The starting design is a nanobody that lies across helices and neighboring loops of an anti-sigma factor antagonist from Bacillota, using all three CDRs and part of its framework.

Target sequence: MEFKLESKNTDEFLVLYPMGELDVYNTKKFKEKSIKLYEKDKKDILFDCKELEYLDSTGLGSLIYILKEVEKNDNKIVIENLNPQIMKLFKITKLEDMFEIRG

Starting nanobody: QVQLQESGGGLVQAGGSLRLSCAASGFIVNDSISGWYRQAPGKEREFVAWIMRSGYQKYADSVKGRFTISRDNAKNTVYLQMNSLKPEDTAVYYCARFMVTSDAVLSYWGQGTQVTVSS

The predicted pose of the binder on its target:
């Protein structure tokens, strides 16, 4: 599946929907679009990962990059709906301590 | 098949330093997370540090500021520089590589190297 990023604004969050596979071939575009959207309102970000099929270490690095940017404004990142494979990676690497992970 | 081999462990006085190395052979994918974990007698294996290809690093709070992870891609080797060692750092240290595929998280572990820090 080709990677796509959709977005939605709520009162509390900029909601981002990464879809497909987030890897070296699309991380630059993903980072740039996420930051561009974030800069409009500078709200907390919620990643709804229901349609995220794959995430490698390059993709993880892009999430960390975005986290460091939003923390400059005391914002946080919440991540929802990680599939079990990706959740296992977050746990073994302790990335669950850096992001707020929800169900 | 991926094989990981640690080296550089040993006995050291508190306050001393050691450098661990982890050489990988049969490497499948260069885009992986490389890490160090440790297991003290009677305890669960615990996270120490990891490094991504991008250069991002994470450390356990107990080692932050004392340990430094690094990598040499030409040698396919990951290092852990351990400074200001304490008796509580005594453990078997394992290197690991984690790769995510569409079907699974693949974990590769070395055999471990003993680090003993005497007071």
């Amino acid at each position: 599946m080709e990677f796509k990023l959709e977005s939605k604004n709520t009162d509390e969050f900029l909601v981002l929907y990464p879809m497909g596979e987030l890897d070296v071939y699309n991380t630059k575009k993903f980072k740039e679009k996420s930051i561009k959207l974030y800069e409009k309102d500078k709200k907390d970000i919620l990643f709804d990962c229901k349609e995220l099929e794959y995430l490698d270490s390059t993709g993880l690095g892009s999430l960390i990059y975005i986290l460091k940017e939003v923390e400059k404004n005391d914002n946080k990142i919440v991540i929802e709906n990680l599939n079990p494979q990706i959740m296992k990676l977050f746990k073994i690497t302790k990335l669950e301590d850096m992001f707020e992970i929800r169900g | 098949q991926v094989q990981l081999q640690e080296s550089g462990g040993g006995l050291v006085q508190a306050g001393g330093s050691l450098r661990l190395s982890c050489a990988a052979s049969g490497f499948i994918v260069n885009d992986s997370i490389s890490g160090w974990y440790r297991q003290a007698p009677g305890k669960e294996r615990e996270f120490v540090a990891w490094i991504m290809r991008s250069g991002y690093q994470k450390y356990a709070d107990s080692v932050k500021g004392r340990f430094t992870i690094s990598r040499d891609n030409a040698k396919n080797t990951v290092y852990l520089q351990m400074n200001s060692l304490k008796p509580e750092d005594t453990a078997v240290y394992y290197c690991a590589r984690f790769m995510v595929t569409s079907d699974a998280v693949l974990s590769y572990w070395g055999q471990g190297t003993q680090v003993t820090v005497s007071s």

The structures and binding outcomes described here all come from computation, not measurement. Residues are numbered sequentially along each chain, not by an antibody scheme.

In CDR1, D31 and I33 sit around target S57. In CDR2, W50, M52 and Y56 gather around target I64, while CDR3 residues F98, V100 and V105 cover target Y54, L55, Q85, L89 and I92. From the framework, Y37 meets target I92 and F47 meets target K94. This design is the first running best, and each variant is built on and compared with the running best of the moment.

## M52F/V100E

Binder M52 rests on target L60 and I64, and binder V100 lies against target Y54, L55 and L89. What happens when they become an aromatic and an acid?

The pair is expected to reduce affinity, and the model cannot place the variant reliably. A charge among leucines is probably costly, though the rigid ring could also be responsible.

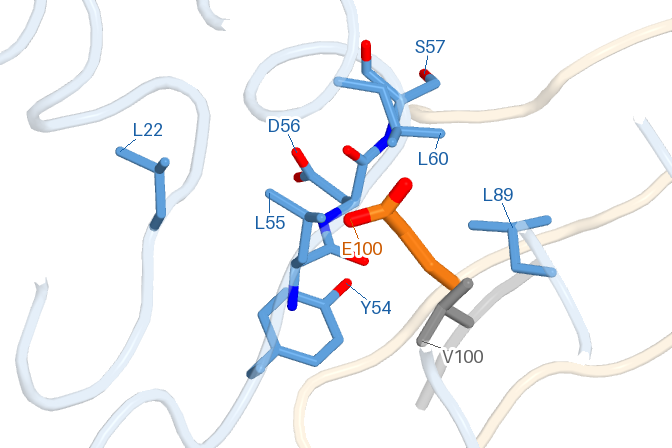
V100E is laid onto the earlier pose near target Y54, L55 and L89, with the old side chain gray, the new one orange and target residues blue. Throughout, dashed lines are the polar contacts of just the one model drawn; a bond that most other predictions lack is treated as absent in the text.

## Y56K/A104P

Binder Y56 spans G61, I64, Y65 and K68 on a target helix, while A104 in CDR3 only grazes target Q85. How do lysine and proline fare in their places?

Predicted binding is reduced, with no dependable pose. Lysine would trade a broad ring for a positive charge near target K68, and proline may restrict the loop.

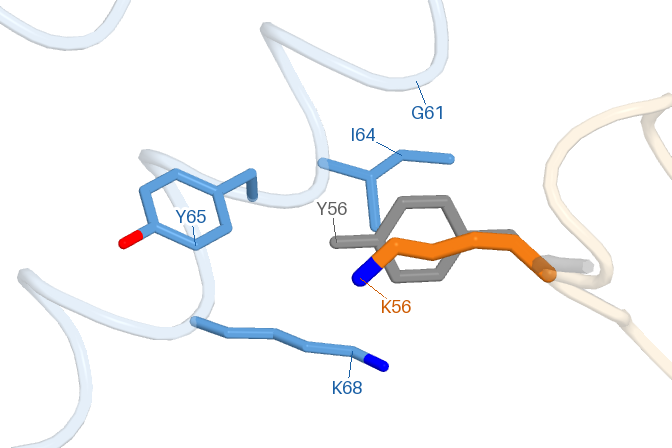
Y56K is overlaid on the earlier pose beside target G61, I64, Y65 and K68.

## I33K/Y56F

Binder I33 contacts target S57 and T93. What follows if it becomes lysine while binder Y56, lying along target I64 and Y65, gives up its hydroxyl?

This variant is less likely to bind, by the model, and its placement is uncertain. Enclosing a lysine in the interface seems the harsher change, but the hydroxyl may matter too.

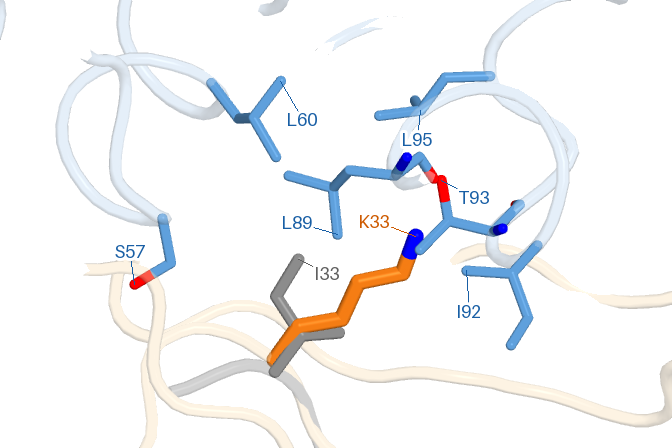
I33K is shown on the earlier pose among target S57, L60, L89 and T93.

## M52S/S54H

Both mutations fall in CDR2, where M52 touches target L60 and I64 and S54 has no consistent partner. What does shrinking one and enlarging the other do?

The result is a predicted loss, without a trustworthy structure. Serine probably leaves the hydrophobic patch poorly covered, while the histidine's part is unclear.

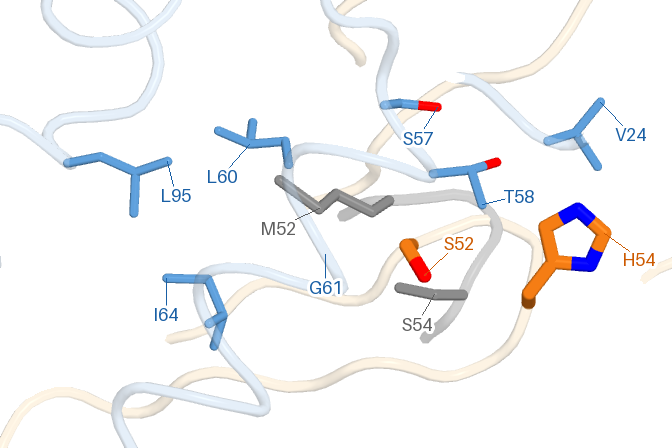
M52S/S54H appears with target S57, L60, G61 and I64.

## S32N/Y56K

S32 in CDR1 just brushes target S57. How does asparagine there combine with lysine in place of binder Y56, the ring on target I64 and Y65?

Together they are predicted to destabilize the complex, and no clear pose emerges. Both variants carrying Y56K lose, which suggests that the helix prefers tyrosine, although neither tests it alone.

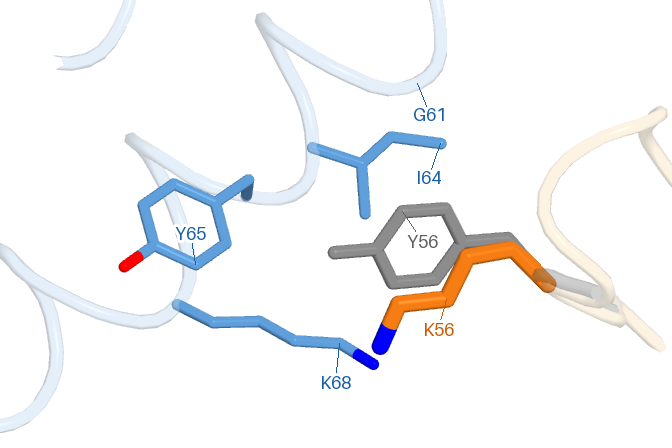
Y56K is superimposed on the earlier pose, facing target G61, I64, Y65 and K68.

## K58E/V100L

K58 in CDR2 leans on target K94 and M98, and binder V100 touches target Y54, L55 and L89. What comes of reversing the charge of one and lengthening the other?

Predicted binding is about unchanged, so the start remains the running best. Binder E58 forms a salt bridge with target K68, and L100 extends to target Q85 and I86. Lost contacts with target T58, G61 and I64 may offset these additions.

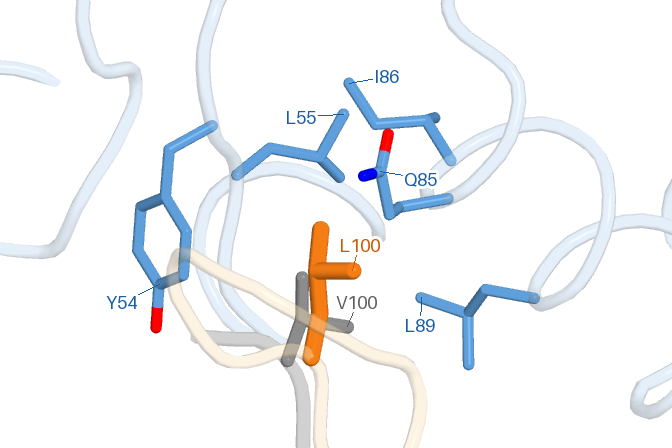
V100L is shown with target Y54, L55, Q85, I86 and L89.

## D31K/M52L

Binder D31 hydrogen-bonds to target S57 and T58, close to target D56, and binder M52 covers target L60 and I64. Does the interface prefer lysine and leucine?

The predicted gain is large, and this variant becomes the running best. Binder K31 only skims target Y54, D56 and S57, while L52 keeps target L60, now also reached by binder I33. Relief of the repulsion between the two aspartates plausibly outweighs the lost hydrogen bonds, though leucine may share the credit.

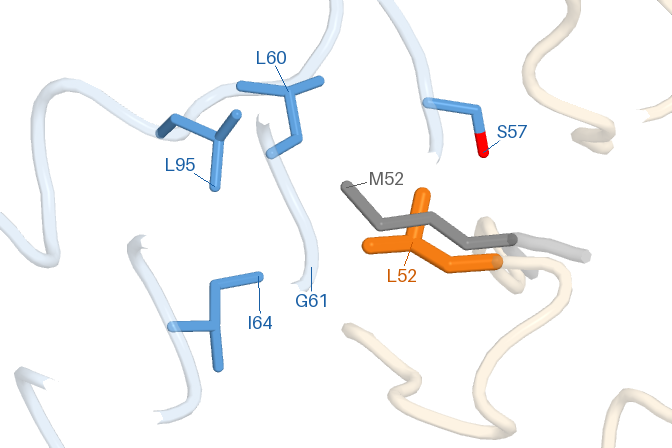
M52L is shown beside target S57, L60 and I64.

## L52K/T101P

Binder L52 sits on target L60, and T101 in CDR3 lightly touches target Y54. What if they become lysine and proline?

Predicted binding falls sharply, and the model settles on no reliable arrangement. Lysine would bring charge to a nonpolar patch, and proline could distort the backbone next to binder V100.

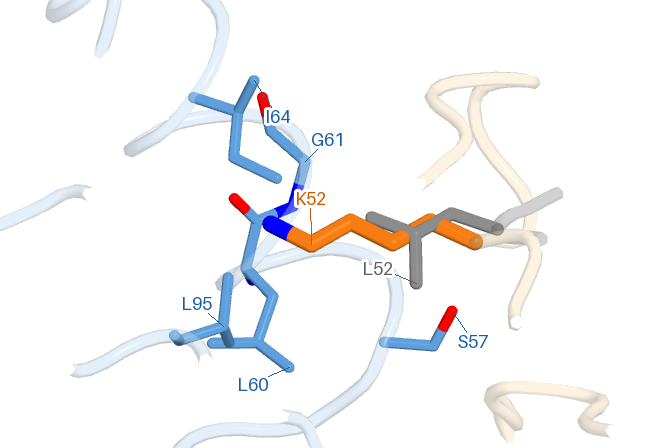
L52K is laid onto the earlier pose near target L60, I64 and L95.

## N30S/L52M/T101I

N30 in CDR1 contacts target V24 and shares a backbone hydrogen bond with target S57. How does serine do there, with methionine restored over target L60 and isoleucine replacing binder T101 at the edge of target Y54?

The combination is expected to reduce affinity greatly, leaving the pose in doubt. Serine may unsettle CDR1, or methionine may undo a benefit of leucine, but the effects cannot be separated.

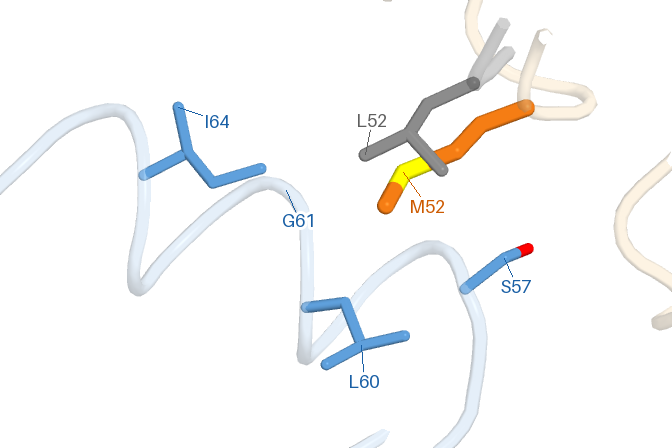
L52M appears alongside target S57, L60, G61 and I64.

## K58V/S102L

In the running best, binder K58 lies against target K94 and forms a salt bridge with target D97, while S102 in CDR3 grazes target Y54 and Q85. Do hydrophobic side chains suit these positions?

By the model, this variant is far less likely to bind, and its contacts cannot be read reliably. Valine cannot form a salt bridge, as both lysine and glutamate can here, which may explain part of the loss.

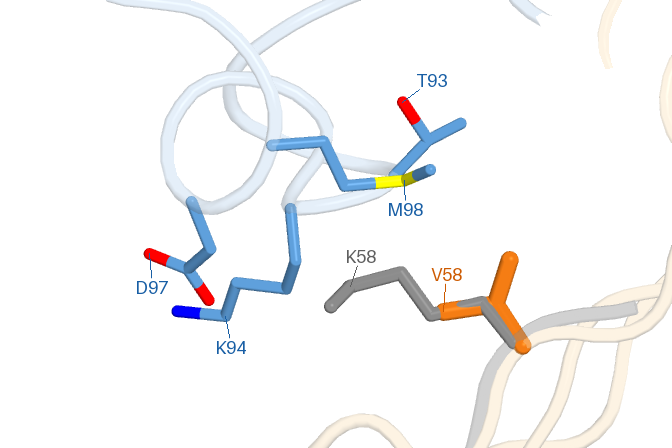
K58V is placed on the earlier pose near target K94, D97 and M98.

## L52Y/Y56I

Binder L52 meets target L60, and Y56 covers target G61, I64 and Y65. What happens when the aliphatic position turns aromatic and the aromatic one aliphatic?

A large predicted loss follows, with no convincing pose. Tyrosine may crowd the space beside target L60, while isoleucine may cover the helix less well than a flat ring.

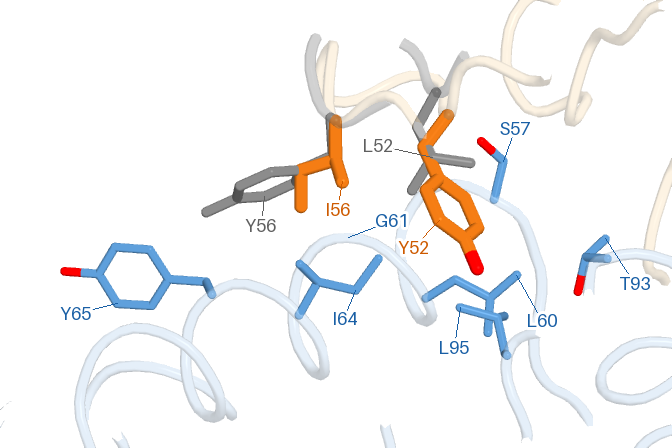
L52Y/Y56I is overlaid on the earlier pose with target L60, G61, I64 and Y65.

## K31N/V105L

Binder K31 makes only glancing contact with target Y54, D56 and S57, and V105 rests on target Q85 and L89. How do a neutral amide and a longer hydrophobic side chain compare?

They are expected to enhance affinity greatly, and both carry forward into the running best. Binder N31 hydrogen-bonds to target D56 and pairs its backbone with that of target S57. Binder L105 reaches target K88 and L89, while F98 gains target L89 and framework W109 gains target I92. Better polar pairing and fuller coverage of the helix probably both help.

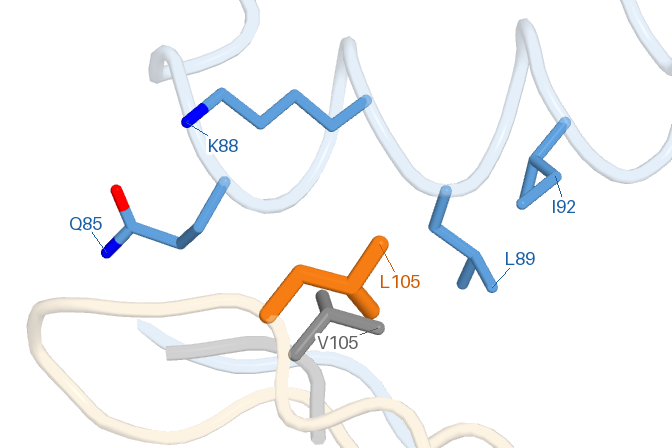
V105L is shown against target Q85, K88, L89 and I92.

## R53S/T101I/D103G

R53 in CDR2 makes a backbone hydrogen bond to target S57. In CDR3, T101 skims target E53, Y54 and Q85, and D103 brushes that same Q85. What do serine, isoleucine and glycine bring?

They are predicted to stabilize the complex, giving a new running best. Binder S53 adds a hydrogen bond to target S57, I101 settles on target Y54, and G103 bonds backbone to backbone with target E53. Glycine may ease that approach by adding flexibility and removing a negative charge. T101I also appears in an earlier losing variant, so its own contribution is uncertain.

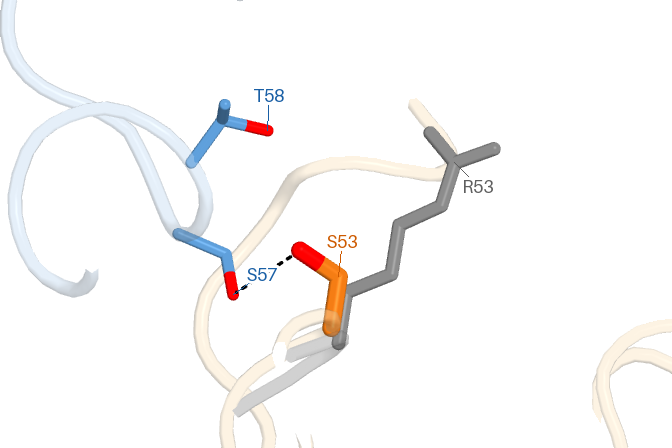
R53S is shown next to target S57 and T58.

## S32N/M99E

Binder S32 has only slight contact with target S57, while M99 in CDR3 lies across target Y54 and D56. How does the interface respond to asparagine and glutamate?

Predicted binding is much reduced. Binder N32 remains marginal, E99 finds no steady partner, and neighboring V100 loses its backbone hydrogen bond and packing with target L55. Repulsion from target D56 probably displaces this stretch of CDR3, though S32N may contribute.

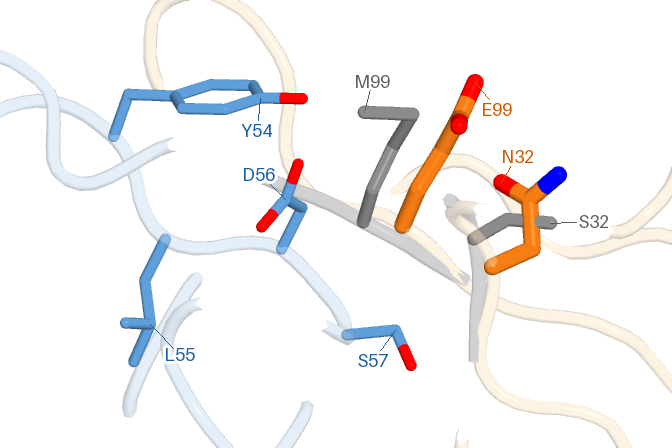
S32N/M99E appears with target Y54, L55, D56 and S57.

## L52F/F98A

Binder L52 now touches target S57 and L60, and F98 covers target L89 and I92. What is the effect of adding a ring at the first site and removing one at the second?

The model predicts strong destabilization and gives no firm placement. Alanine would likely leave a hydrophobic gap, and phenylalanine may fit poorly beside target L60.

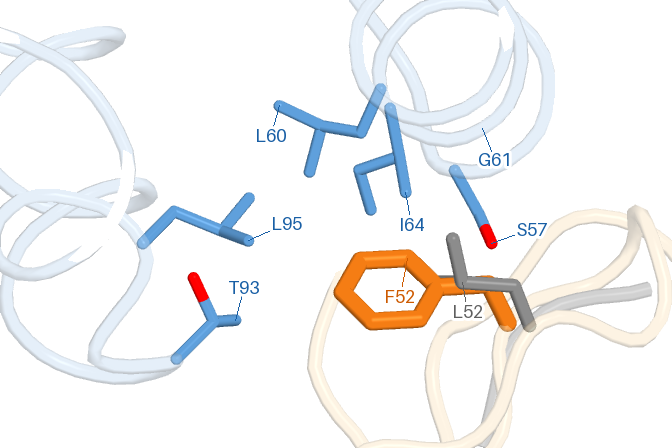
L52F is shown among target S57, L60, I64 and L95.

## I33W/Y56R

Binder I33 nestles among target S57, L60 and L89, and Y56 runs along the target helix from G61 to K68. How do tryptophan and arginine fare?

This is a large predicted loss, and the pose is unresolved. Tryptophan may be too bulky for the space, and arginine would put a like charge near target K68.

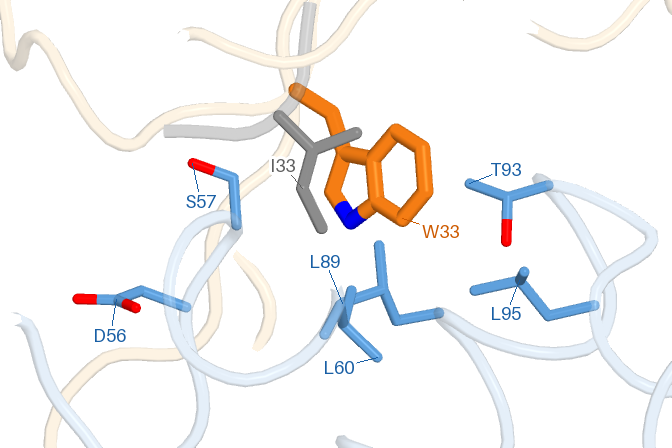
I33W is shown with target S57, L60, L89 and T93.

## The best design and what the target wants

The best design overall carries D31N/M52L/R53S/T101I/D103G/V105L. Its interface is modelled with confidence, and its predicted binding is far better than that of the start.

Final sequence: QVQLQESGGGLVQAGGSLRLSCAASGFIVNNSISGWYRQAPGKEREFVAWILSSGYQKYADSVKGRFTISRDNAKNTVYLQMNSLKPEDTAVYYCARFMVISGALLSYWGQGTQVTVSS

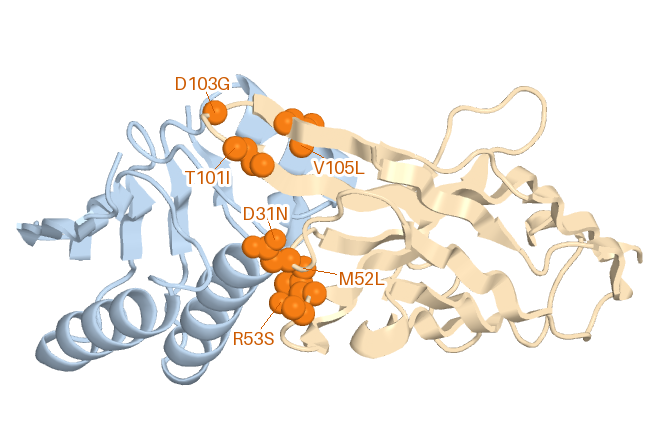
The final complex has the target in pale blue and the binder in pale orange, with side chains that differ from the start as orange spheres.

The predictions favor a hydrophobic center of medium-sized aliphatic side chains: binder I33 and L52 on target L60, V100 on target L55 and I86, and L105 on target L89. Binder aromatics surround them, with W50 and Y56 on target I64, F47 on target K94, and Y37, F98 and W109 on target I92. Of these rings, only Y56 and F98 are varied, so the case for the others rests on contacts alone.

Along target E53 to S57, the predictions favor uncharged partners. Binder N31, S53 and G103 supply hydrogen bonds, while M99 and I101 cover target Y54. Elsewhere, binder position 58 appears to suit a charged side chain able to form a salt bridge.

The predictions disfavor acids near target D56, charges in the hydrophobic center, large rings at binder positions 33 and 52, and replacing binder Y56 or F98. Because every variant combines mutations, each of these preferences remains an inference.